Side-chain replacements in a minibinder against Rhodobacter capsulatus ferredoxin-4

Target, ferredoxin-4: MDKATLTFTDVSITVNVPTGTRIIEMSEKVGSGITYGCREGECGTCMTHILEGSENLSEPTALEMRVLEENLGGKDDRLACQCRVLGGAVKVRPA

Starting binder, 85 residues: SIKRKIKRLEARILRAFKAVAGSMSHNDRNFERLLKSRLRRVKNLVRSGASLKKVRRLYRAIKKIFRAMKKEHPKYMAAVRAANQ

Computed backbone of the complex, before any changes:
């Protein structure tokens, strides 16, 4: 099983994760400021800024894109509870 | 007016954090930082003359985040009470 690196720059922690890991699965463990709420992609609480490696992430659904817009998110923002790391290296921070 | 709605929402949010200040988890503290930041942002939008549509959009998003926080917090409070017995 391939691994990826995921860096939470707000706490300066990098972890190696299996491919397919959702960003929210690690953010609590490392003490990141990325907040979790519904975990269903509906509330917008987990909005996360992608600093590097957006090409290594799963594609957002239409629902995720709408929730991001409602929260005034930009093109490099994702919902940590819906966003999976598919490989390579990804760097994130709370949005 | 939207300004009055924002003021009332802020008051409700701040009262909620005061009520749970002694039992906040890490994620609860993240909610507090998040909601305060969003409240500041929506107040700045009003002050800067942003469109009513944009202001109302963020207002509703803040309400949704607050609803999610309240749902998550009752579960945490139940766990804290059980641990204290």
């Amino acid at each position: 099983m391939d691994k990826a690196t995921l860096t939470f720059t707000d706490v300066s922690i990098t972890v190696n994760v299996p491919t397919g890991t959702r960003i929210i699965e690690m953010s609590e463990k490392v003490g990141s400021g990325i907040t979790y709420g519904c975990r269903e992609g509906e509330c917008g609480t987990c909005m996360t800024h992608i600093l590097e490696g957006s090409e290594n992430l799963s594609e957002p659904t239409a629902l995720e894109m709408r929730v991001l817009e409602e929260n005034l998110g930009g093109k490099d923002d994702r919902l940590a509870c819906q966003c999976r790391v598919l490989g390579g290296a990804v760097k994130v921070r709370p949005a | 007016s939207i300004k009055r709605k924002i003021k009332r929402l802020e008051a409700r949010i701040l009262r909620a954090f005061k009520a749970v200040a002694g039992s906040m988890s890490h994620n609860d503290r993240n909610f507090e930082r998040l909601l305060k930041s969003r409240l500041r942002r929506v107040k700045n939008l009003v002050r800067s003359g942003a469109s009513l549509k944009k202001v109302r959009r963020l207002y509703r998003a803040i309400k949704k985040i607050f609803r999610a926080m309240k749902k998550e917090h009752p579960k945490y409070m139940a766990a804290v009470r059980a641990a204290n017995q």

All structures here were predicted, and every verdict on binding was calculated from those models, with nothing measured.

The site consisted mostly of target loops, spanning G31 to C38 and E42 to T45, together with the helical residues E69 to N71 and the adjoining L72. Binder helix 2 hydrogen-bonded to the loop backbone through H26, N27 and N30, and rested F31 against target T35, Y36 and T45. On binder helix 3, R57 lay along target E69 and E70, while K64 formed a salt bridge with E70. Binder R41, K54 and L58 gathered around target L72.

1. The first mutant, K3R with R57M, came out level with the starting design in the prediction. Binder position 3, on helix 1, was away from the interface. Methionine at 57 stayed against target E70 but gave up E69, suggesting that a positive charge was dispensable there despite the acidic neighbors. The starting design remained the baseline.

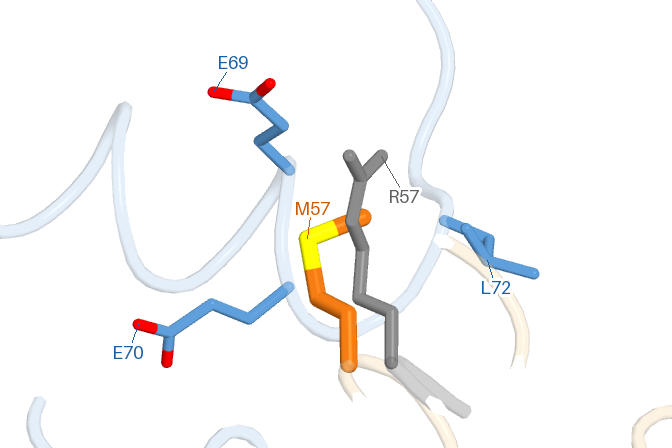
R57M near target E69, E70 and L72, with the old side chain gray, the new one orange and target residues blue. These views use one predicted model apiece and draw its polar contacts as dashes; a bond that most other predictions lack is treated as absent in the text.

2. R41P with A61Y was disfavored by the calculation and dropped. Proline lost the arginine's contact with target L72, and binder K54 and L58 came away from that leucine too. Tyrosine at 61 touched target N71, as alanine had. Proline may have distorted helix 2, or the bulky ring may have displaced helix 3; the pair could not distinguish these explanations.

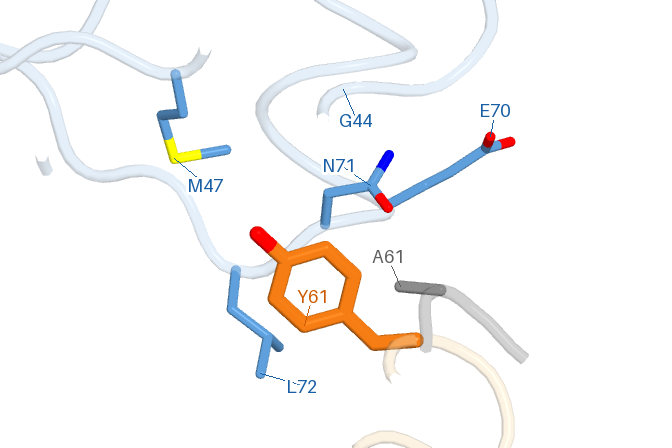
A61Y with target G44, M47, E70, N71 and L72.

3. Combining H26Q, R41K, R57M and A79E left predicted affinity about the same, so the baseline stood. Glutamine lost the histidine's hydrogen bonds to the backbone of target G31 and S32, and lysine at 41 no longer held target L72. M57 covered target E69 and E70, while position 79, on helix 4, stayed clear of the target. The lost contacts were apparently either minor or compensated.

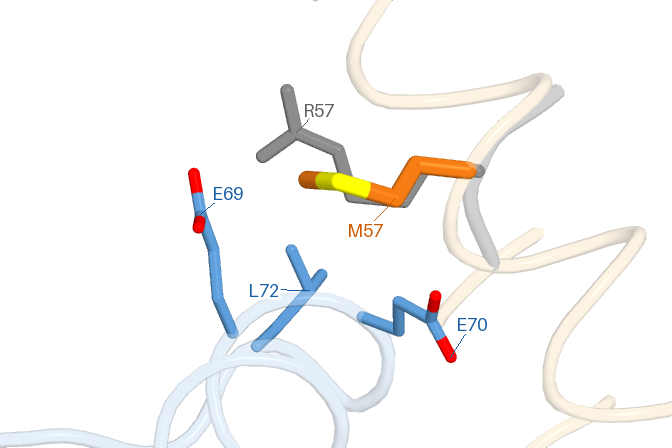
R57M beside target E69, E70 and L72.

4. The mutant carrying L34H and A68V came out behind in the prediction and was set aside. Leucine had rested on target T45, whereas histidine turned to T35 and bonded to the G33 backbone. Valine at 68 met target G37 and C38 in place of C43. Other hydrogen bonds appeared, but binder N27 lost its bond to the target Y36 backbone. The new polar contacts may have been a poor trade for the original nonpolar fit.

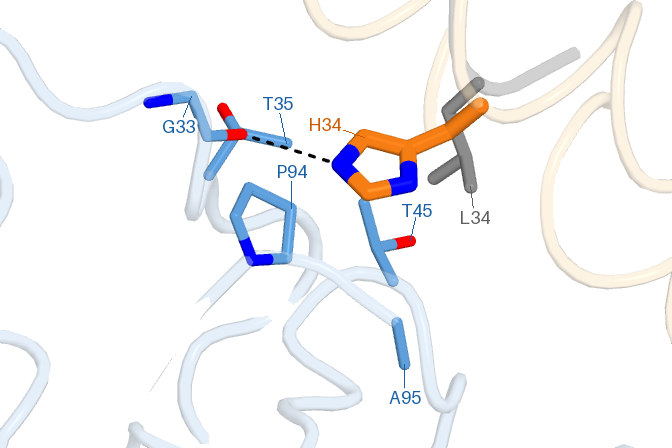
L34H among target G33, T35, T45, P94 and A95.

5. I62T with F66L was expected to enhance affinity, and this mutant became the baseline. Neither helix 3 position made a consistent target contact before or after. However, binder R38 on helix 2 now lay against target N71 and hydrogen-bonded to it. The smaller side chains may have adjusted how the helices sat together, although neither replacement was tested alone.

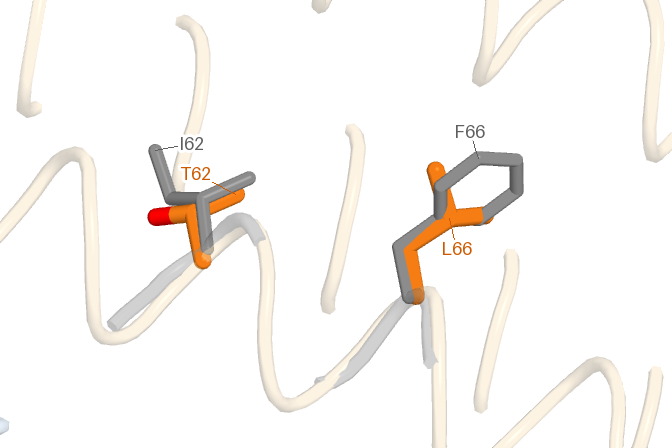
I62T and F66L on the binder, with no target residue near enough to draw.

6. The calculation strongly disfavored the combination of N30P, K54M, R57Y and E72W, which was discarded. No reliable binding arrangement emerged, so new contacts could not be read. In the baseline, binder N30 had bonded to target S32 and, through its own backbone, to T35. Proline lacks both an amide side chain and a backbone NH, making it a plausible culprit. Yet the other replacements also removed binder side chains that touched target L72, E70 and G37, along with a salt bridge from binder E72 to target R39.

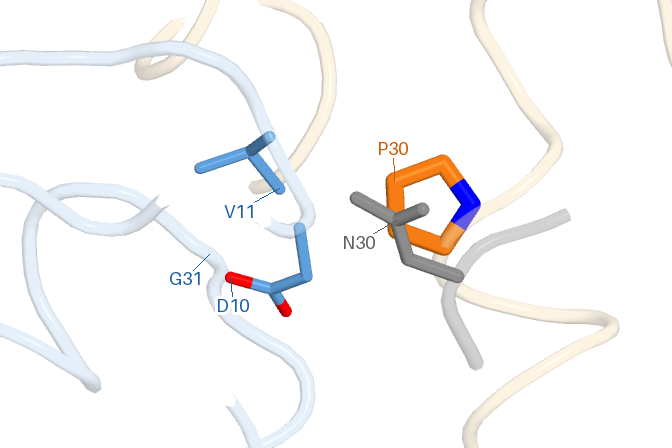
N30P, with the old binder overlaid on the new pose and target D10, V11 and G31 drawn.

7. F31M with R57M made no appreciable difference to the prediction and was not kept. M31 retained target T35 and T45 but lost the ring's contact with Y36, while M57 reached target L72 as well as E70. Hydrogen bonds to the target backbone appeared at G41 and G44 and disappeared at S32 and Y36, perhaps an even exchange.

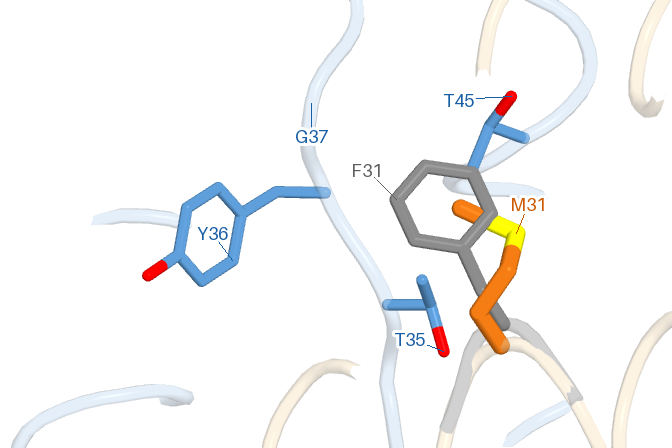
F31M with target T35, Y36, G37 and T45.

8. Together, K5E, R15K, R33K and R57K tied with the baseline in the calculation and were not carried forward. The helix 1 positions, 5 and 15, were off the interface, and binder R33 had only grazed target G33. K57 lay against target E69, E70 and L72 and formed a salt bridge with E69. That added charge pair brought no net predicted gain in this combination.

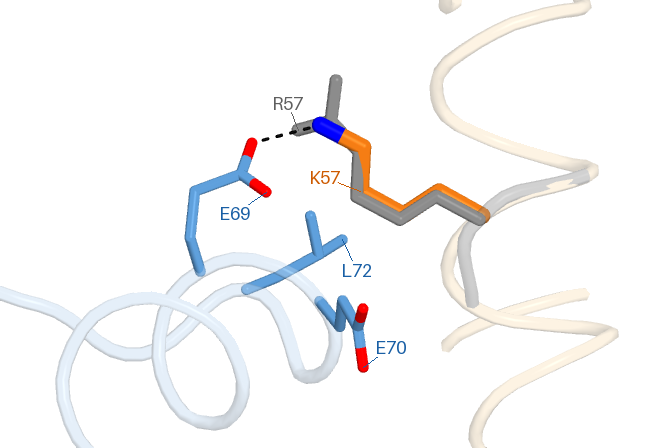
R57K beside target E69, E70 and L72.

9. H26Q with R57M came out ahead in the prediction and became the baseline. Glutamine again gave up the bonds to target G31 and S32, and methionine touched E70 just as arginine had, so the contacts did not explain the gain. Both replacements had appeared in the neutral third mutant, but alongside R41K and A79E and without I62T and F66L. Their value therefore seemed to depend on context.

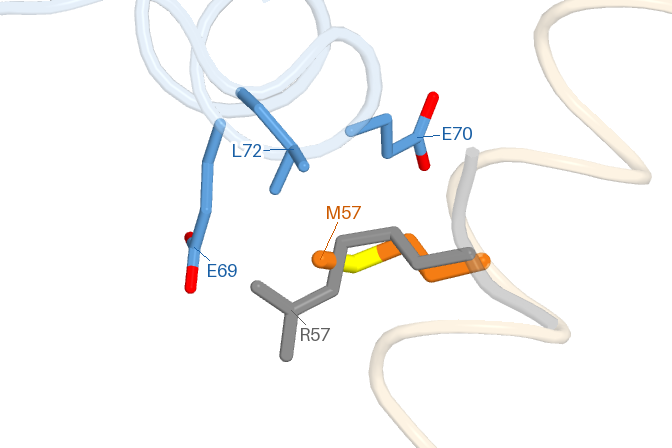
R57M with target E69, E70 and L72.

10. Pairing F31M with E72M was expected to reduce affinity, and the baseline was retained. M31 again lost target Y36, although binder M72 picked it up while staying against G37. Meanwhile, binder N30 lost its hold on target S32 and G33, and binder R41 its hydrogen bond to the target L72 backbone. The added nonpolar contacts may not have covered those losses.

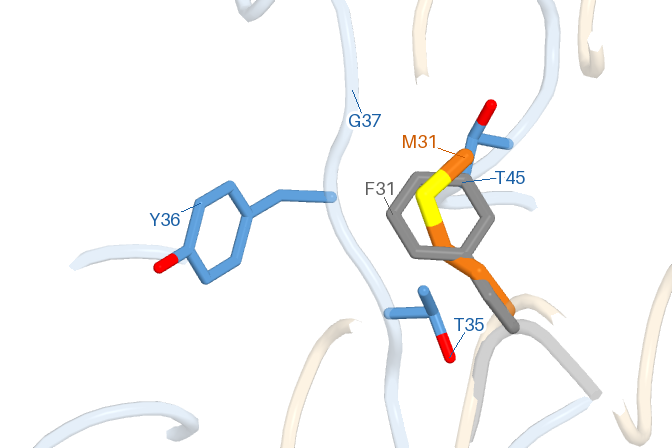
F31M near target T35, Y36, G37 and T45.

11. K70L with K75E fell behind in the prediction and was rejected. Neither binder position, on helix 3 and the following loop, touched the target consistently, and the contacts offered no explanation. One possibility is that losing positive charge made the binder less suited to a site bearing several glutamates.

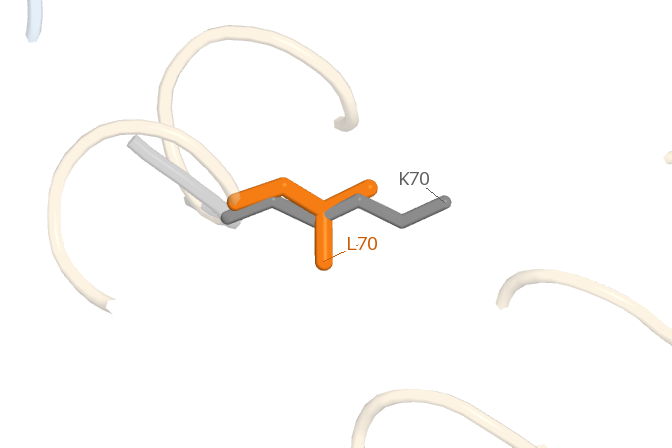
K70L on the binder, with no target residue within drawing range.

12. A19L, Q26H, F31M and M77E were slightly favored as a set by the calculation, giving a new baseline. The restored H26 only brushed target G31 and S32, M31 kept T35 and T45 without Y36, and binder positions 19 and 77 stayed off the interface. Binder I65 gained contact with target T45, and A68 with G37. Those same gains had accompanied the disfavored tenth mutant, so neither they nor F31M could be credited with this small advance.

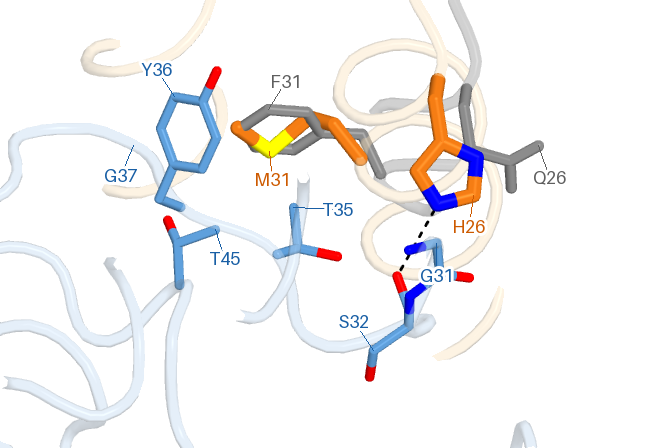
F31M and Q26H with target G31, S32, T35, Y36, G37 and T45.

13. The calculation disfavored M31H with R41K, leaving the baseline in place. Histidine still touched target T35 and T45, but lysine lost L72, and binder K64 let go of target E42 and C43. Since R41K had been tolerated in the third mutant, a more polar residue at 31 may have contributed, though the backgrounds differed.

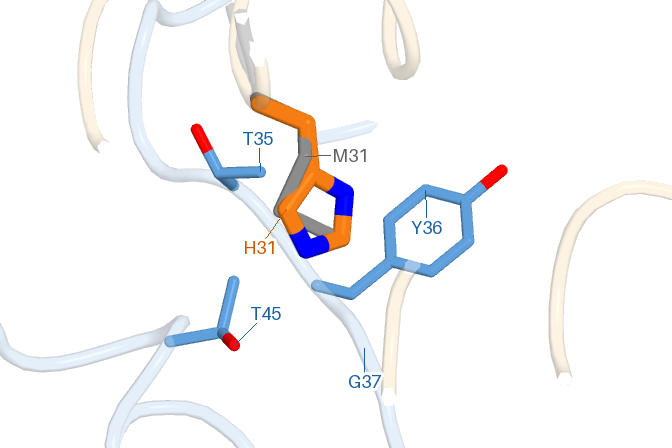
M31H beside target T35, Y36, G37 and T45.

14. E72R with E77F was expected to leave affinity essentially unchanged and was not adopted. Binder E72 had only skimmed target G37 and C38, whereas arginine lay against Y36 and G37 and hydrogen-bonded to Y36. Position 77 remained clear of the target. Binder K64 lost its bond to the target E42 backbone, which may have offset the gain.

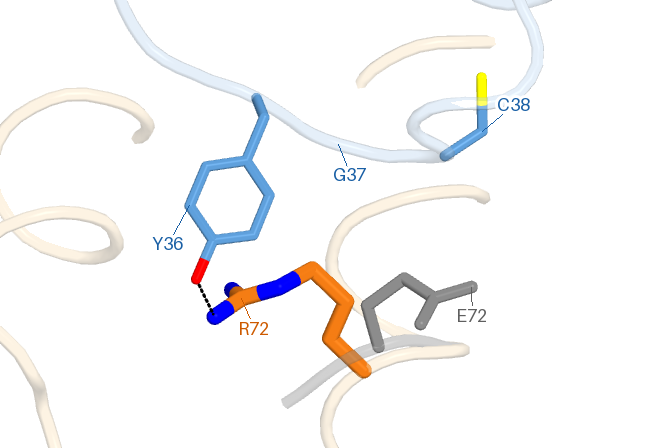
E72R with target Y36, G37 and C38.

The best design overall was the twelfth mutant, which differed from the start by A19L, F31M, R57M, I62T, F66L and M77E. It came out far ahead of the starting binder in the prediction, although its interface was modelled with only moderate confidence.

Final binder: SIKRKIKRLEARILRAFKLVAGSMSHNDRNMERLLKSRLRRVKNLVRSGASLKKVRMLYRATKKILRAMKKEHPKYEAAVRAANQ

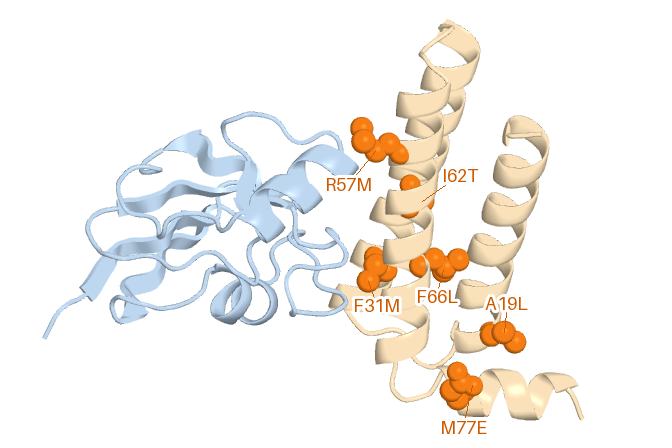
The whole final complex, with the target pale blue, the binder pale orange and side chains that differ from the start as orange spheres.

For this target, the predictions favored two helices combining polar contacts with compact nonpolar packing. On binder helix 2, N27 bonded to the target Y36 backbone and N30 lay on T35, while phenylalanine or methionine at 31 and leucine at 34 covered target T45. Arginines at 38 and 41 reached target N71 and L72, respectively.

On binder helix 3, K54, M57, L58 and a small A61 lined target E70 to L72, with no evident need for a charge at 57. Binder K64 supplied the salt bridge to target E70 and a bond to the E42 backbone, and nonpolar I65 and A68 fitted against the loops. The smaller pair T62 and L66 was favored without consistent target contact.

The calculation disfavored mutants with proline in helix 2, histidine at 31 or 34, larger residues at 61 or 68, methionine at both 31 and 72, or loss of the lysines at 70 and 75. Each warning came from combined replacements, so none was established for a single position. Extra hydrogen bonds or salt bridges alone were a poor guide to predicted affinity.